Student: The target is protease HtpX from Gammaproteobacteria: MSKWMALRSVGGEVIEQPRNERERWLVNTVATQARQAGIAMPQVAIYHAPDINAFATGARRDASLVAVSTGLLQNMSPDEAEAVIAHEISHIANGDMVP

The starting minibinder is: SLEEVEREAGELVRKYKAEGNRPALDAATAFQGFVMAHLGGLVPRERVERWLEKNRERLRRLSPDLDRLLREAEALVAAQ

Co-folded model of the target and the binder:
Amino acid sequence: MSKWMALRSVGGEVIEQPRNERERWLVNTVATQARQAGIAMPQVAIYHAPDINAFATGARRDASLVAVSTGLLQNMSPDEAEAVIAHEISHIANGDMVP
Amino acid sequence: SLEEVEREAGELVRKYKAEGNRPALDAATAFQGFVMAHLGGLVPRERVERWLEKNRERLRRLSPDLDRLLREAEALVAAQ
């Protein structure tokens, strides 16, 4: 439940089915990075915030969530956004997540 | 080392966030992300080099600390 409390605290929504090109890109990027890092696919969420931000949370490497702000998606180039997301994937892979 | 560069970049991210310096915060965040992703094997050398080259002037104008870290990262990546 910790990942749900973290997501709820920012008013974020899990992407169950990508609805547009931006959501598809985000889900695909996370999938590629999770495969490369050797971790299970995390749930992917977006939350509304103007600041560039992302975070990873969850109890385990196989039960994690990555959330990104709309500010990240609006203000960073795809390459930069990919790198910031990879930083969060590394936290999951290393076990550094917020519970 | 690139690990030290990544750590120092994280310190700059916290500093610029506290100062409200959005341009420097955004640049430091992207820089830290690229270095960490490379250390984790998620971003190959040539992508890091390309980003550093493209953003060299941007980081130089924003902060002497970011300029220094970028130059250190360039040297360390080139030495691989």
């Amino acid at each position: 439940m910790s990942k749900w409390m973290a997501l709820r605290s920012v008013g974020g929504e899990v992407i169950e089915q990508p609805r547009n090109e931006r959501e598809r890109w985000l889900v695909n990027t996370v999938a590629t990075q999770a495969r490369q890092a050797g971790i299970a696919m995390p749930q992917v969420a977006i939350y509304h915030a103007p600041d560039i931000n992302a975070f990873a949370t969850g109890a385990r490497r196989d039960a994690s969530l990555v959330a990104v702000s709309t500010g990240l998606l609006q203000n960073m180039s795809p390459d930069e956004a990919e790198a910031v997301i990879a930083h969060e994937i590394s936290h999951i892979a290393n076990g550094d997540m917020v519970p | 080392s690139l690990e030290e560069v990544e750590r120092e970049a994280g310190e700059l991210v916290r500093k610029y966030k506290a100062e409200g310096n959005r341009p420097a915060l955004d640049a430091a965040t992207a820089f830290q992300g690229f270095v960490m992703a490379h250390l984790g094997g998620l971003v190959p050398r040539e992508r890091v080099e390309r980003w550093l080259e493209k953003n060299r002037e941007r980081l130089r104008r924003l902060s002497p600390d970011l300029d220094r870290l970028l130059r250190e990262a360039e040297a360390l990546v080139a030495a691989q």

Tutor: Every structure and binding outcome here is a computer prediction, not a measurement.

Student: The binder's Met36, in helix 2, rests against target His87 and Ser90. Should M36Y count as a gain-of-binding mutant?

Tutor: No, the predicted effect is neutral. Tyrosine keeps both contacts and hydrogen-bonds to target His91, while binder Ala37 meets target Ala86, apparently to no net benefit. The parent sequence stays.

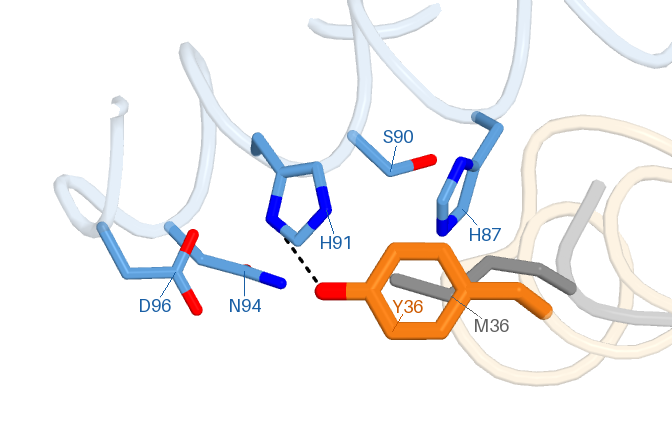
M36Y, with the old side chain gray, the new one orange, and target residues including His87, Ser90 and His91 blue. In every panel, a dashed line is a polar contact in that particular model; only those that persist from model to model count as bonds in the text.

Student: Binder Arg58, in helix 3, forms a salt bridge with target Glu80. Does R58W make the binder stickier?

Tutor: No, it is predicted to be less sticky, and is dropped. Its placement is uncertain, but losing the charge pair is a plausible cause.

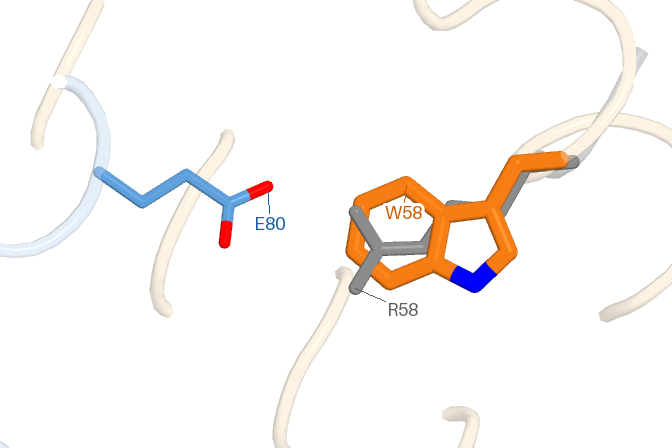
R58W laid onto the parent's pose, with target Glu80.

Student: Binder Gln32, in helix 2, lies against target His87. Would Q32F be preferred over the parent sequence?

Tutor: No, the parent is expected to bind better. The mutant has no reliable modelled arrangement, so contacts cannot explain why.

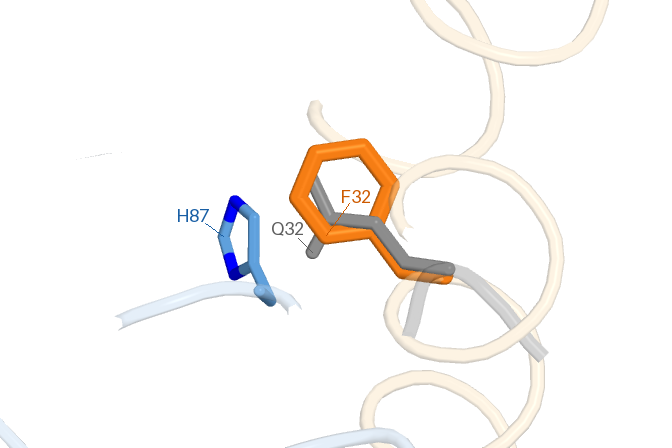
Q32F beside target His87.

Student: Binder Lys17, in helix 1, has no lasting target contact. Does K17R gain or lose affinity?

Tutor: It gains predicted affinity and becomes the parent sequence. Arg17 hydrogen-bonds to the backbone of target Ile52, probably helped by arginine's longer reach and multiple donors. Binder Glu6 and Gln32 also gain hydrogen bonds to target His87.

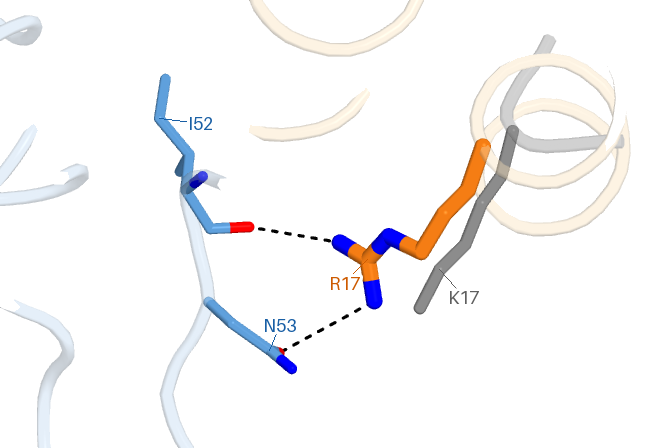
K17R with target Ile52 and Asn53.

Student: Binder Phe34, in helix 2, covers target Asp79, Glu80 and Ala83. With F34M, would the binder hold on more firmly?

Tutor: No, far less firmly in the prediction, so Phe34 stays. The mutant cannot be placed with confidence; flexible methionine may be a poor substitute for a broad, rigid ring.

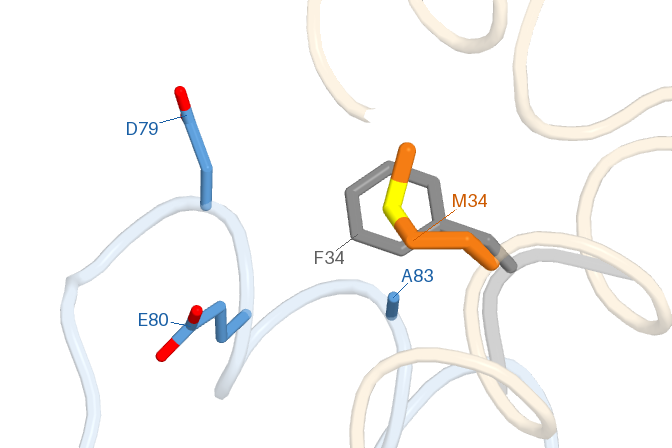
F34M with target Asp79, Glu80 and Ala83.

Student: Binder Asp67, in helix 4, makes no consistent target contact. Where does D67E stand relative to the parent sequence?

Tutor: Level with it in computed binding, and it is not kept. Glutamate finds no regular partner either, which likely explains the tie.

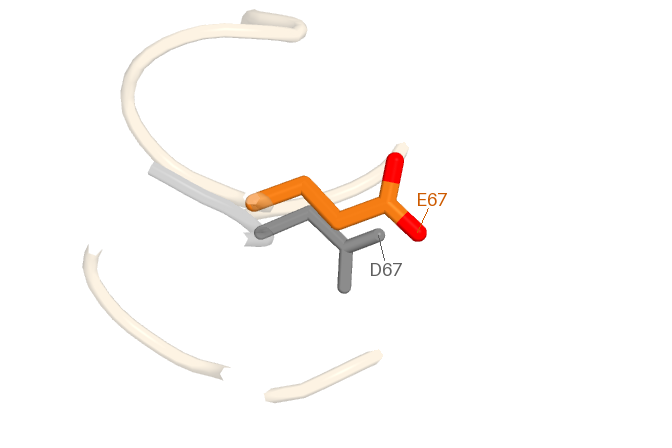
D67E, with no target residue near enough to draw.

Student: Binder Arg22, in helix 2, pairs with the charge of target Asp51. Is R22N a gain-of-binding mutation?

Tutor: No, predicted binding is about unchanged, and Arg22 stays. Asparagine only grazes Asp51, while binder Thr29 picks up target Ile52. The salt bridge seems dispensable.

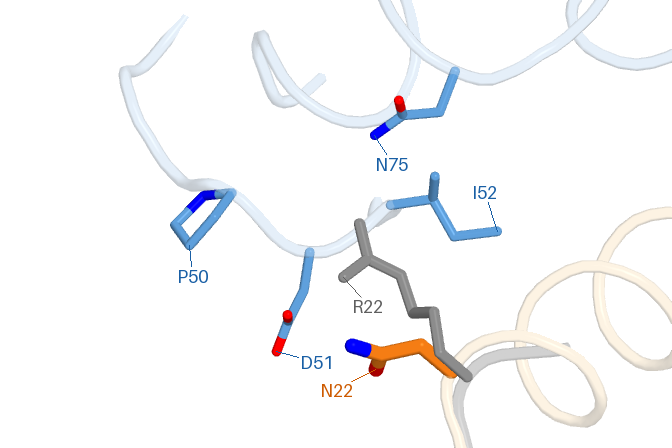
R22N with target Pro50, Asp51, Ile52 and Asn75.

Student: Binder Ala37, in helix 2, just brushes target Ala83, Ala86 and Ser90. Does A37I make the binder stickier?

Tutor: No, much less sticky by prediction, so it is discarded. No dependable bound structure emerges, but branched isoleucine may be too bulky this close to the target's helix.

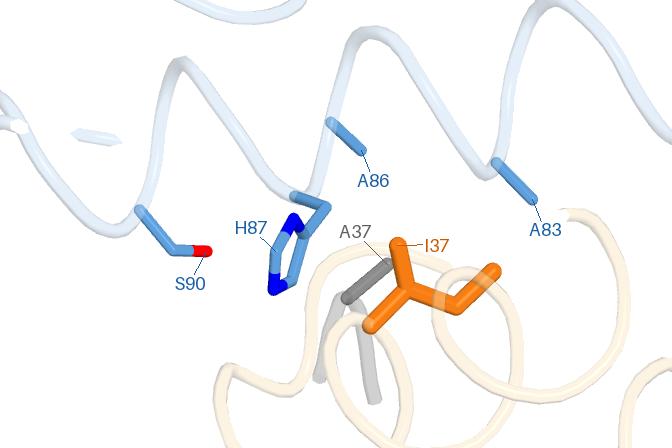
A37I with target Ala83, Ala86, His87 and Ser90.

Student: Binder Asp26, in helix 2, sits against target Ile52. Would D26V be preferred for engaging the target?

Tutor: Yes, it is predicted to bind better and joins K17R in the parent sequence. Valine keeps Ile52, and both it and binder Thr29 reach target Met76. A nonpolar side chain probably suits these greasy neighbours better than a carboxylate, even though the binder loses its Arg22 salt bridge and Gln32 hydrogen bond.

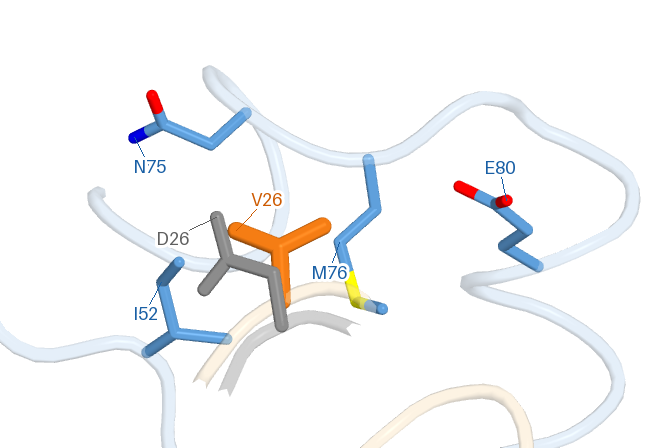
D26V with target Ile52, Asn75, Met76 and Glu80.

Student: Back to binder Phe34, against target Asp79, Glu80 and Ala83. Does F34K gain or lose affinity?

Tutor: It loses a great deal of predicted affinity and is set aside. Lysine keeps Ala83 and forms a salt bridge with Asp79. Binder Trp51 gains a hydrogen bond to that aspartate, but binder Arg47 loses its bridge to it. Together with F34M, this suggests the ring's packing matters more than another charge.

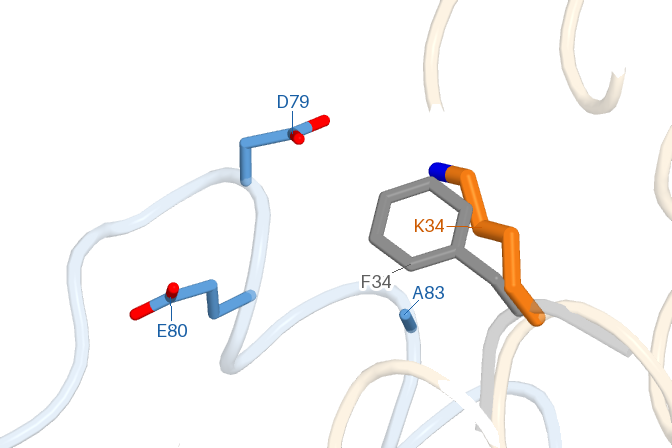
F34K with target Asp79, Glu80 and Ala83.

Student: Binder Glu6, in helix 1, hydrogen-bonds to target His87. Would E6D give a firmer hold?

Tutor: No, the modelled hold is about as firm, and Glu6 stays. The shorter aspartate loses the bond, and binder Met36 leaves target Ser90, so neither contact appears essential.

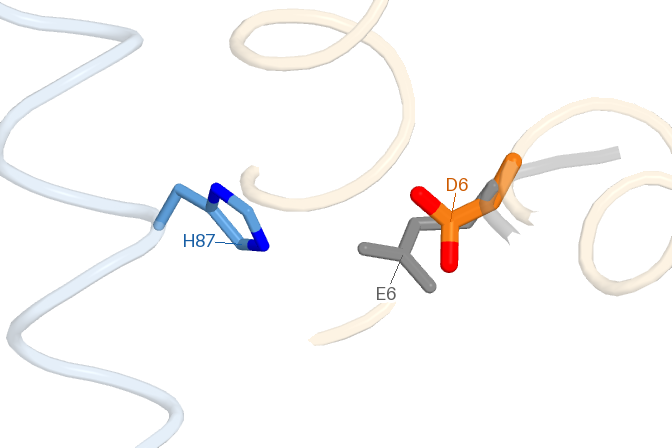
E6D with target His87.

Student: Binder Arg47, in helix 3, forms salt bridges with target Asp79 and Glu82. Where does R47F stand?

Tutor: Far behind the parent sequence in predicted binding, so arginine remains. Phenylalanine merely skims Glu82. Binder Leu42 gains target Ser90 and binder Glu6 loses its hydrogen bond, but the missing salt bridges are the likelier cause.

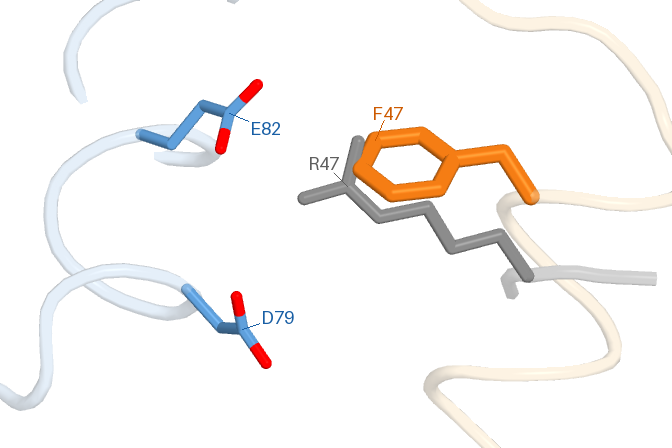
R47F with target Asp79 and Glu82.

Student: Binder Gln32 still leans on target His87. Should Q32Y be considered a gain-of-binding mutant?

Tutor: No, it is computed to be neutral and is not adopted. Tyrosine keeps that contact, while the binder's Glu6 loses His87 and its Met36 loses target Ser90. A ring can evidently fit; the contrast with Q32F could reflect the hydroxyl or the changed parent.

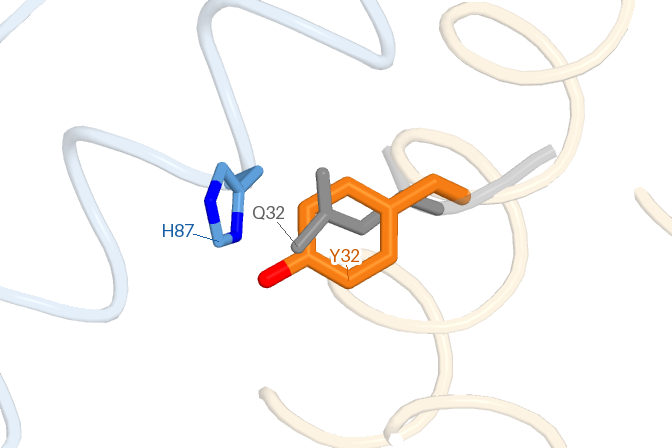
Q32Y beside target His87.

Student: Binder Gly33, in helix 2, lightly touches target Ala83, Val84 and His87. Is G33F stickier?

Tutor: No, it is expected to be far less sticky, so glycine stays. The ring presses on all three, but binder Glu6 and Arg17 lose their hydrogen bonds and binder Thr29 leaves target Val84. The bulk probably wedges the surfaces apart.

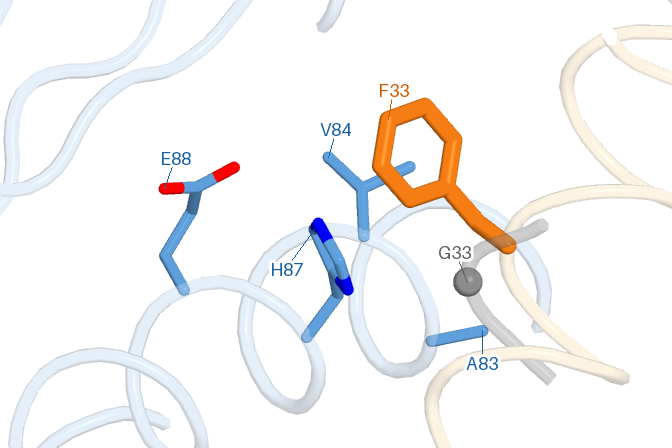
G33F with target Ala83, Val84, His87 and Glu88.

Student: Binder Trp51, in helix 3, lies on target Glu80. Would W51H be preferred over the parent sequence?

Tutor: No, the parent binds better in the prediction and is retained. Histidine makes only marginal contact, with target Asp79; its smaller ring probably cannot cover Glu80.

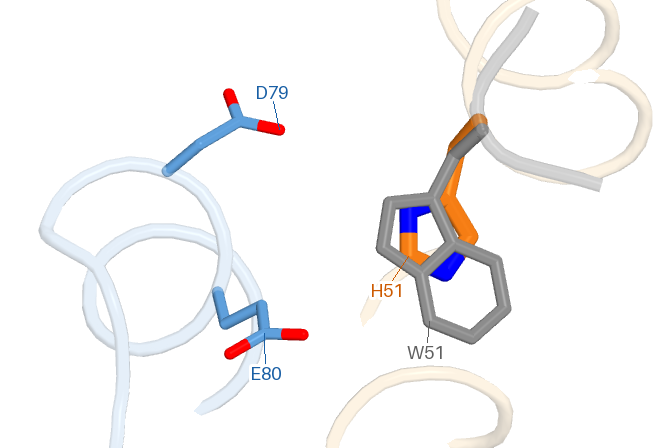
W51H with target Asp79 and Glu80.

Student: Binder Met36 contacts target His87 and Ser90. Does M36G gain or lose affinity?

Tutor: It gains substantially in predicted affinity and becomes the parent sequence. Glycine hardly meets either residue, but binder Glu6, Thr29 and Leu42 now pack against target His87, Ile52 and Ser90, respectively. Removing the side chain may let the binder settle closer, which would also fit the tie between the bulky methionine and tyrosine.

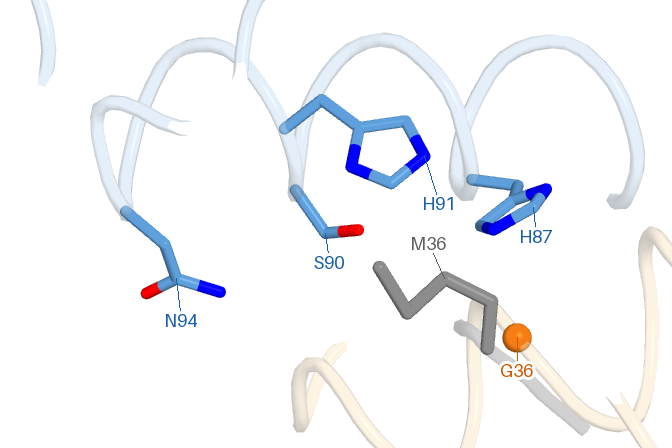
M36G with target His87, Ser90, His91 and Asn94.

Student: Binder Ala37 now nestles against target Ala86 and His87. With A37L, would the binder hold on more firmly?

Tutor: No, the predicted hold is far weaker, and alanine stays. Leucine contacts target Ala83 and Ala86, but binder Glu6, Thr29 and Phe34 lose their packing against target His87, Ile52 and Glu80, respectively. As with isoleucine, there seems to be too little room.

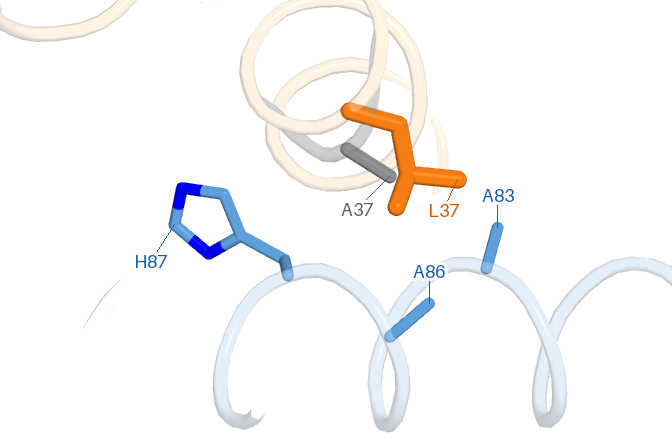
A37L with target Ala83, Ala86 and His87.

Student: Which design is best overall?

Tutor: K17R+D26V+M36G, predicted to bind far better than the start: SLEEVEREAGELVRKYRAEGNRPALVAATAFQGFVGAHLGGLVPRERVERWLEKNRERLRRLSPDLDRLLREAEALVAAQ

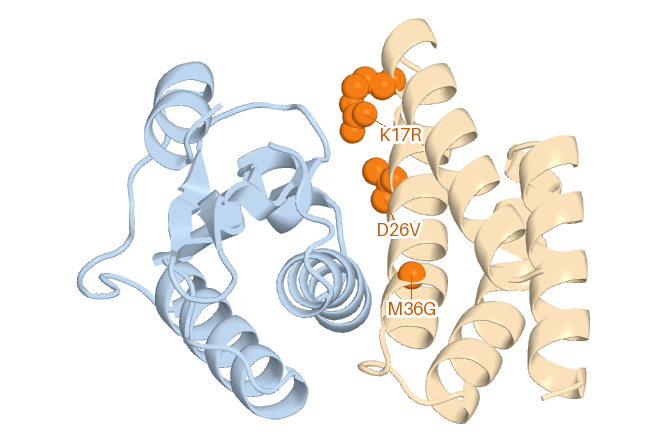
The final complex, with the target pale blue, the binder pale orange and the side chains that differ from the start as orange spheres.

Student: What does this target want from a binder?

Tutor: The predictions favor a close fit along the target helix from Ala83 to Ser90, with tiny residues facing it: binder Gly33, Gly36 and Ala37. Nearby, the binder's loop residue Leu42 covers target Gln36, Ala37, Ala86, Ile89 and Ser90, though no mutant tests it.

At the target's acidic Asp79, Glu80 and Glu82, they favor broad aromatic packing from binder Phe34 and Trp51, with positive charges from binder Arg47 and Arg58. Around target Ile52 and Met76, they favor a nonpolar side chain such as binder Val26, plus binder Arg17, which in the final model reaches both the Ile52 backbone and target Asp51.

Binder positions 6, 22 and 67 tolerate the mutations tried, and position 32 accepts tyrosine. The changes to avoid, by these predictions, are added bulk at 33 or 37, phenylalanine at 32, loss of the large rings at 34 or 51, and aromatics in place of the arginines at 47 or 58.